# An antibody Fv against an integrase arm-type DNA-binding domain

The surface we examined combined a few strands with neighbouring loops, on an integrase arm-type DNA-binding domain-containing protein from Enterobacteriaceae. Every structure and binding effect here was predicted by computation, and none was measured.

Target: MAVLTPPLSASEVQKAKPAAKDYELFDGQGLTLFVRTTGKKIWRFRYKRPGSTTRTTITLGYYPVMSLASARTLHAEKLALLVQGG

Starting Fv: VH: QVQLVESGGGLVQPGRSLRLSCAASGFTFSDYWMHWVRQVPGKGLEWVSGIFLDGSSTVYADFVKGRFTIARDNAKNSLFLQMNSLRAEDTALYYCAKFPYYSGNPDYYSSVWGQGTTVTVSS VL: AIQMTQSPSSLSASVGDRVTITCRTSQTEYPEINWYQQKPGKAPKLLIYDVSNLASGVPSRFSGSGYGTDFTLTISSLQPEDFATYFCQQEDNGDSAFGQGTKVEIK

Numbering is sequential along each chain. Antibody residues carry the label VH or VL, and unlabelled residues belong to the target. Each mutant was built on, and compared with, the best design so far, called the reference.

## 1. VH position 102

We began in CDR-H3 with VH p.Tyr102Ser. The tyrosine lay against Thr38 and Lys40 and shared a backbone-to-backbone hydrogen bond with Thr38.

Predicted binding was essentially unchanged, so the reference stayed. Serine still touched Lys40 and now bonded to its backbone instead, suggesting that the ring was dispensable.

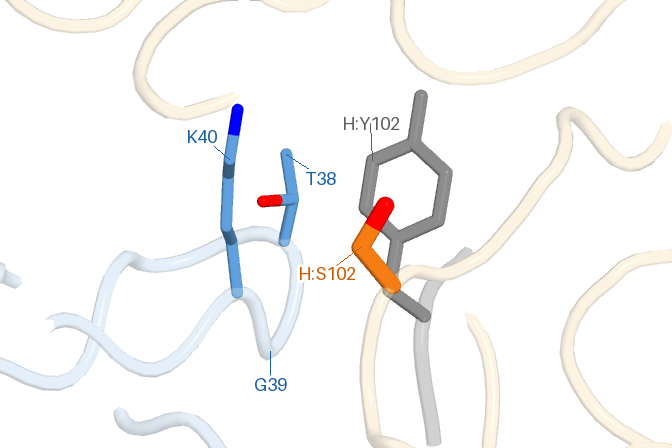
VH p.Tyr102Ser is shown near Thr38, Gly39 and Lys40, with the old side chain gray, the new one orange and target residues blue. These views use one predicted model apiece and draw its polar contacts as dashes; the text goes by what most predictions agree on, which may be fewer bonds.

## 2. VL positions 29 and 91

This mutant paired VL p.Glu29Gln with VL p.Glu91Leu. The first glutamate, in CDR-L1, grazed Arg36 and Arg44; the second, in CDR-L3, rested on Thr38.

The pair was predicted to improve binding and became the reference. VL Gln29 only brushed Arg36, VL Leu91 had no lasting contact, and VL Asn93 gained a hydrogen bond to Thr37. Shedding two charges that lacked salt bridges to the target may have helped, though neither mutation was tested alone.

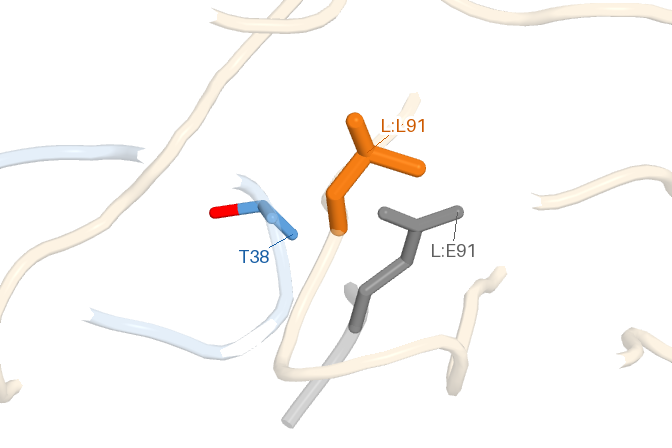
VL p.Glu91Leu is shown beside Thr38.

## 3. VH position 102

With VH p.Tyr102Lys we replaced a tyrosine that now leaned on Gly39 and Lys40, its backbone bonded to Thr38.

Predicted binding was sharply reduced, and no reliable complex emerged. Since serine had been tolerated, the likelier problem was a long, positive side chain beside Lys40.

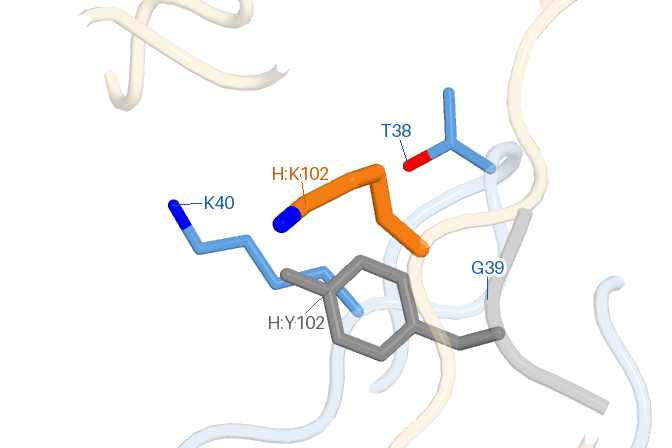
VH p.Tyr102Lys is shown with Thr38, Gly39 and Lys40.

## 4. VH position 102 and VL position 31

VH p.Tyr102Glu changed the same tyrosine, alongside VL p.Pro31Ile, where the proline just reached Lys40.

Together they were predicted to impair binding. The glutamate formed a salt bridge with Lys40, but the backbone bond to Thr38 disappeared, as did the contacts of VL Glu32 with Thr38. The isoleucine added no real contact. The new bridge apparently could not repay those losses, whichever mutation caused them.

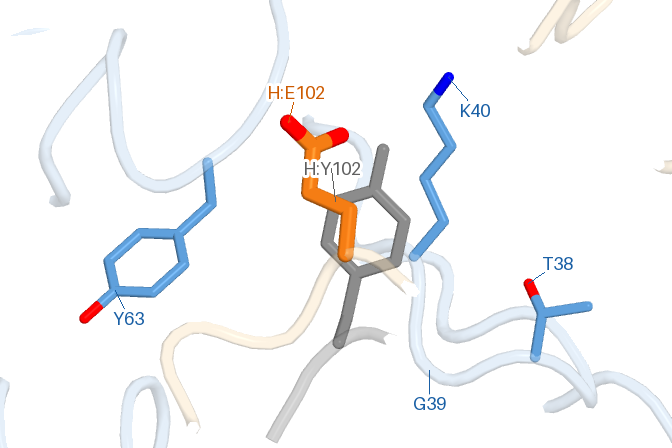
VH p.Tyr102Glu is shown with Thr38, Gly39, Lys40 and Tyr63.

## 5. VH position 52 and VL position 92

Next came VH p.Phe52Ser and VL p.Asp92Gln. The CDR-H2 phenylalanine covered Pro18, Ala19 and Ala20, while the aspartate formed a salt bridge with Arg36.

Predicted binding fell steeply. Serine reached only Ala20, glutamine held no stable contact, and both VH Trp33 and VL Asn93 lost hydrogen bonds to Thr37. Lost nonpolar cover, the lost charge pair, or both could have been responsible.

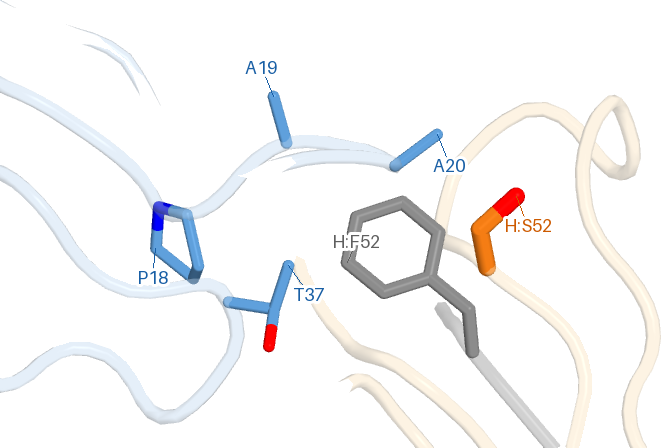
VH p.Phe52Ser is shown with Pro18, Ala19, Ala20 and Thr37.

## 6. VH position 52 and VL position 32

VH p.Phe52Leu altered that same ring over Pro18 to Ala20. It came with VL p.Glu32Asn, at a glutamate that hydrogen-bonded to Thr38 and lay against Thr38 and Lys40.

The combination was predicted to impair binding severely, and the Fv found no dependable placement. Both replacements were smaller and may have fallen short of their partners, but this mutant could not separate them.

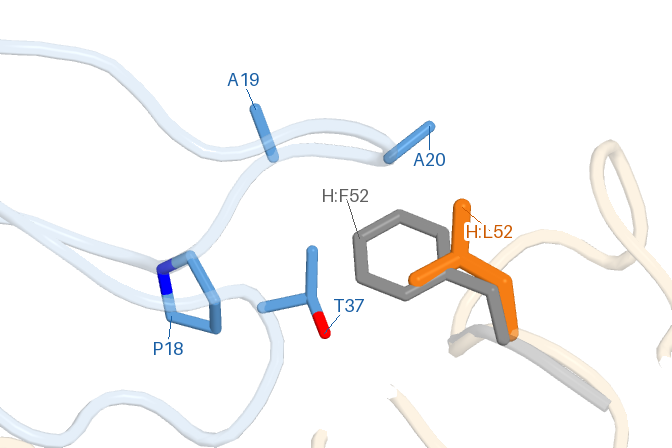
VH p.Phe52Leu, laid onto the reference pose, is shown with Pro18, Ala19, Ala20 and Thr37.

## 7. VH positions 52 and 56

Within CDR-H2, VH p.Phe52Glu was combined with VH p.Ser56Ile. The ring again started on Pro18 to Ala20, and the serine skimmed Ala20.

Predicted binding was greatly reduced, with no trustworthy structure. A carboxylate was probably a poor match for proline and alanines, although the bulkier isoleucine may have contributed.

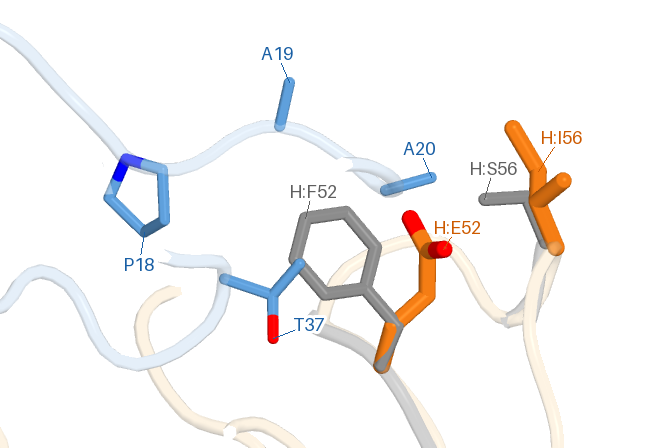
VH p.Phe52Glu and VH p.Ser56Ile, laid onto the reference pose, are shown with Pro18, Ala19, Ala20 and Thr37.

## 8. VH position 57 and VL position 30

Here VH p.Ser57Met accompanied VL p.Tyr30Ala. The serine hardly met Ala20, whereas the tyrosine sat on Phe34, Ile42 and Tyr62 and hydrogen-bonded to Arg44.

These mutations were predicted to impair binding heavily, leaving the pose uncertain. Alanine could offer neither the packing nor a polar partner for Arg44, a plausible cause, though methionine's share remained unknown.

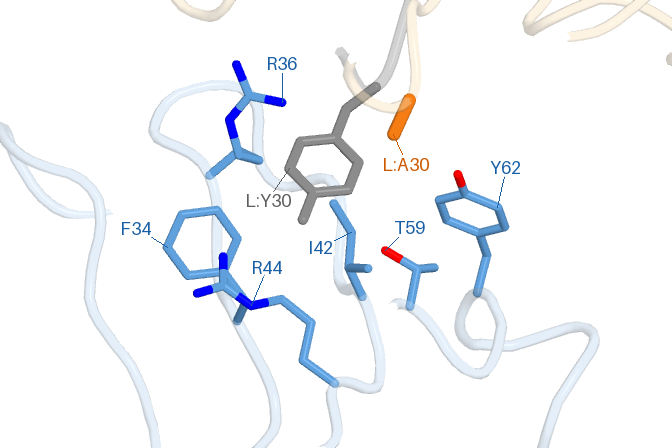
VL p.Tyr30Ala is shown with Phe34, Arg36, Ile42, Arg44, Thr59 and Tyr62.

## 9. VH position 108 and VL position 94

VH p.Tyr108Lys changed a CDR-H3 residue with no consistent target contact, and VL p.Gly94Asp changed a glycine just within reach of Thr37.

Predicted binding was reduced. The lysine made no consistent contact either, and the aspartate only grazed Ala20 and Thr37. The contacts did not explain the decline.

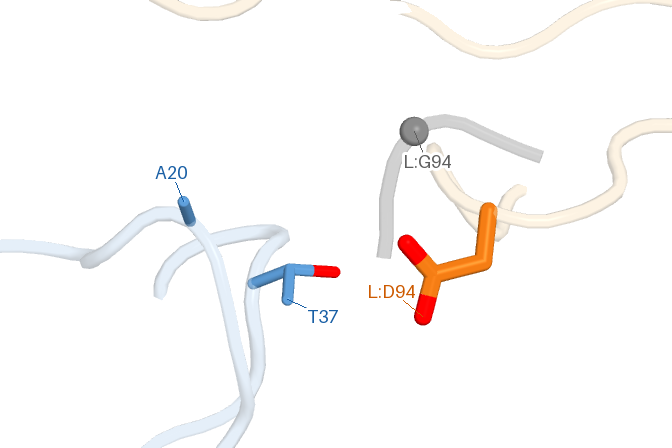
VL p.Gly94Asp is shown near Ala20 and Thr37, with the old binder laid onto the new pose.

## 10. VL position 32

On its own, VL p.Glu32Tyr replaced the glutamate that bonded to Thr38 and touched Lys40.

It was predicted to impair binding drastically, and no convincing complex formed. A bulky, neutral ring presumably could not stand in for a carboxylate between Arg36 and Lys40.

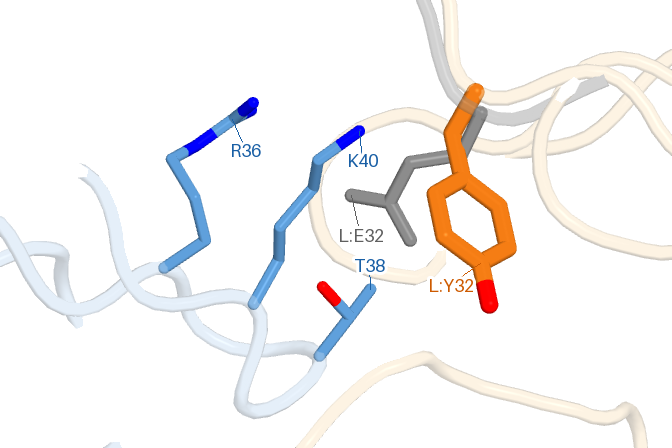
VL p.Glu32Tyr, laid onto the reference pose, is shown with Arg36, Thr38 and Lys40.

## 11. VL position 30

VL p.Tyr30Asp revisited the tyrosine that lay on Phe34, Ile42 and Tyr62 and bonded to Arg44.

Predicted binding was improved, and this mutant became the reference. Aspartate formed a salt bridge with Arg44, hydrogen-bonded to Thr59 and Tyr62, and touched Ile42, while its backbone bonded to Arg36. VL Asn93 exchanged a bond to Thr37 for one to the Asp22 backbone. The site seemed to reward polar partnership, which alanine could not supply, more than aromatic bulk.

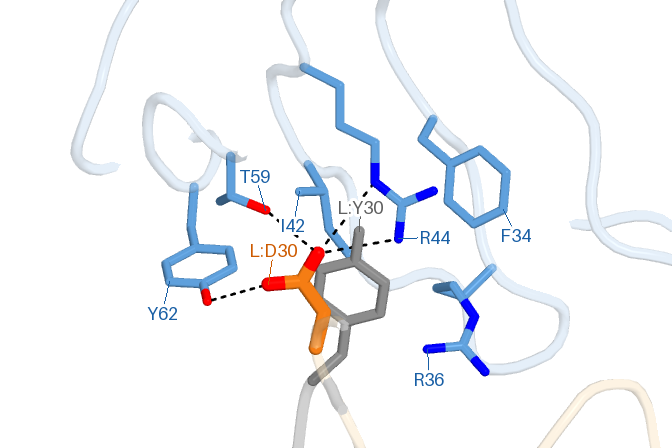
VL p.Tyr30Asp is shown with Phe34, Arg36, Ile42, Arg44, Thr59 and Tyr62.

## 12. VH position 52 and VL position 93

We then examined VH p.Phe52Tyr with VL p.Asn93Ile. The phenylalanine now covered Ala19 and Ala20; the asparagine nestled against Lys21 and Asp22, bonding to the latter's backbone.

Predicted binding dropped sharply, and no pose was credible. Isoleucine had no side-chain hydrogen-bonding group, and tyrosine brought a hydroxyl to a nonpolar patch. Either might have done the damage.

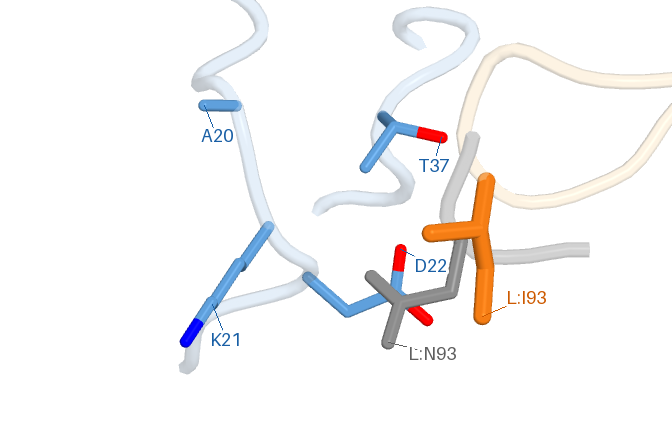
VL p.Asn93Ile is shown with Ala20, Lys21, Asp22 and Thr37.

## 13. VH position 52

VH p.Phe52Leu now appeared alone, replacing the ring on Ala19 and Ala20.

The mutation was predicted to impair binding. Leucine kept both contacts, but the Fv shifted. VH Leu53 met Lys17 and Pro18, while VL Asp30 lost Ile42, its Arg44 salt bridge and its Thr59 hydrogen bond. The flat ring may therefore have helped position the whole Fv.

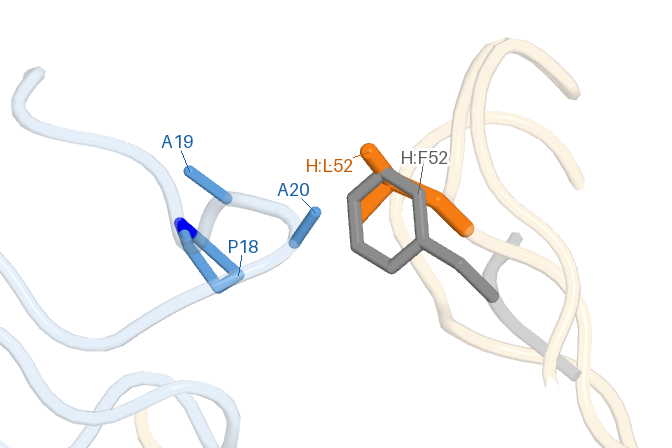
VH p.Phe52Leu is shown with Pro18, Ala19 and Ala20.

## 14. VL position 32

VL p.Glu32Asn was likewise tested alone. In this reference, the glutamate formed a salt bridge with Arg36 in addition to its contacts with Thr38 and Lys40.

Predicted binding was much reduced, without a reliable pose. With tyrosine also disfavored, this suggested a need for glutamate's charge, and perhaps its reach.

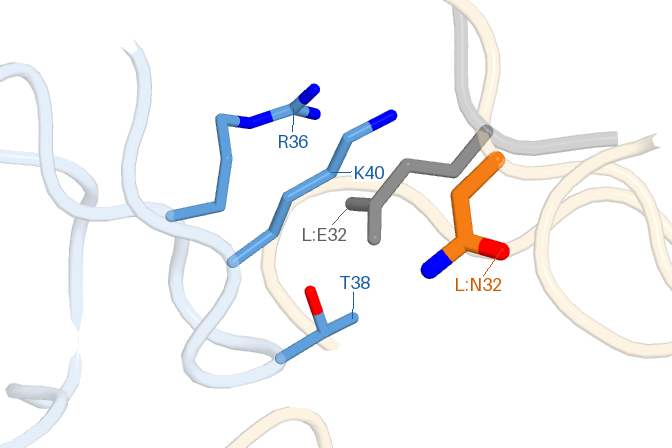
VL p.Glu32Asn is shown with Arg36, Thr38 and Lys40.

## 15. VL position 93

VL p.Asn93Asp kept the shape of the asparagine that touched Lys21 and bonded to the Asp22 backbone, but added a charge.

This was predicted to impair binding strongly. Those contacts vanished, leaving the new carboxylate close to Asp22. Repulsion and the loss of a hydrogen-bond donor were likely reasons; isoleucine had lacked that donor too.

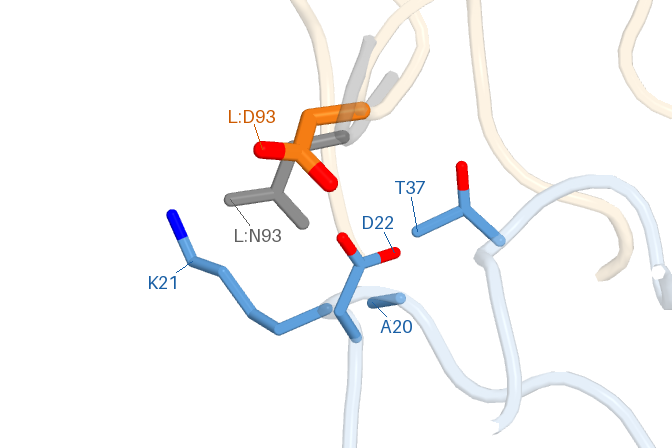
VL p.Asn93Asp is shown with Ala20, Lys21, Asp22 and Thr37.

## 16. VH position 33 and VL position 50

VH p.Trp33Phe was joined by VL p.Asp50Ser. The CDR-H1 tryptophan rested on Ala20 and Thr37 and bonded to the Thr37 backbone; the CDR-L2 aspartate formed a salt bridge with Lys40.

A large reduction in binding was predicted, and the complex could not be placed with confidence. Phenylalanine lacked the indole NH and serine lacked the charge, so either loss may have mattered.

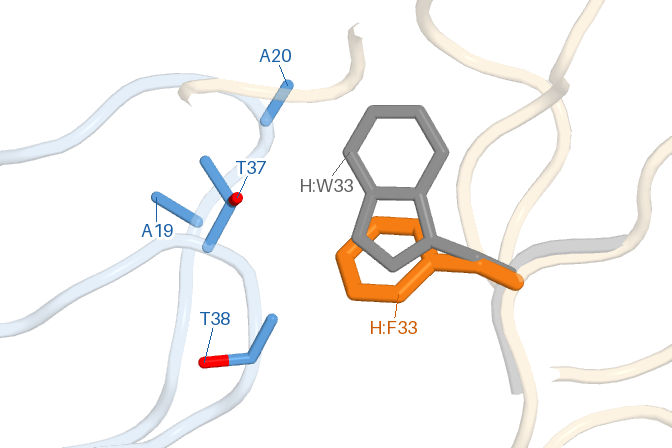
VH p.Trp33Phe, laid onto the reference pose, is shown with Ala19, Ala20, Thr37 and Thr38.

## 17. VH positions 32 and 103

VH p.Tyr32Phe, in CDR-H1, came with VH p.Ser103Gly, in CDR-H3. Neither original residue held a lasting target contact.

Predicted binding was improved, making this the reference. The new residues also stayed clear of the target, and VH Tyr101 lost its contact with Pro18. The contacts offered no explanation, though an effect on loop shape was possible.

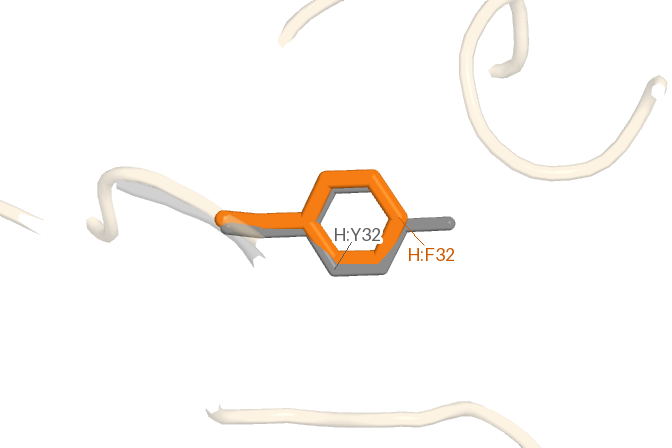
VH p.Tyr32Phe is shown with no target residue close enough to draw.

## What this target wants from a binder

The best design carried VH p.Tyr32Phe and p.Ser103Gly, with VL p.Glu29Gln, p.Tyr30Asp and p.Glu91Leu. Its predicted binding was far better than the starting Fv's, and its interface was modelled with confidence. There, VL Gln29 reached Arg44 and the Thr57 backbone, and VL Leu91 touched Thr38.

Final Fv: VH: QVQLVESGGGLVQPGRSLRLSCAASGFTFSDFWMHWVRQVPGKGLEWVSGIFLDGSSTVYADFVKGRFTIARDNAKNSLFLQMNSLRAEDTALYYCAKFPYYGGNPDYYSSVWGQGTTVTVSS VL: AIQMTQSPSSLSASVGDRVTITCRTSQTQDPEINWYQQKPGKAPKLLIYDVSNLASGVPSRFSGSGYGTDFTLTISSLQPEDFATYFCQQLDNGDSAFGQGTKVEIK

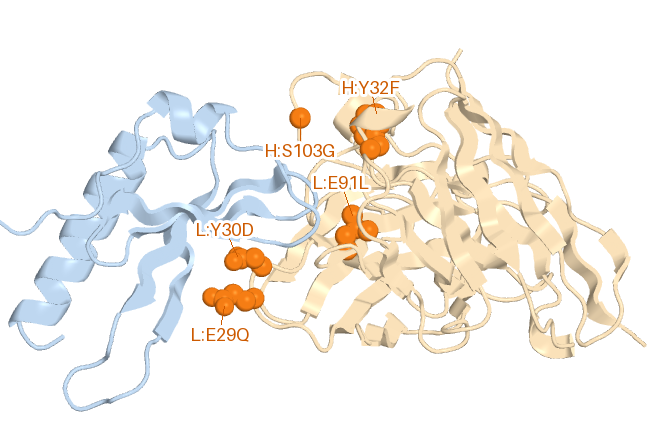
The final complex is shown with the target pale blue, the binder pale orange and side chains that differ from the start as orange spheres.

The predictions favored carboxylates with definite partners on the basic strands: VL Asp30 at Arg44, Thr59 and Tyr62, and VL Glu32 at Arg36 and Thr38. VL Asp50 at Lys40 and VL Asp92 at Arg36 fitted that pattern, although neither was changed alone.

On the loops, they favored phenylalanine at VH 52 over Pro18 to Ala20, and a neutral amide at VL 93 beside Asp22. VH Trp33 supplied packing and a hydrogen bond at Thr37, but was only tested in a pair. VH 102 made backbone hydrogen bonds with either tyrosine or serine.

The predictions argued against a positive charge at VH 102 near Lys40, a negative charge at VL 93 near Asp22, and giving up VL Glu32 or VH Phe52. They favored a new salt bridge where it joined a network of hydrogen bonds, as at VL 30, and not where it came with the loss of the bonds to Thr38.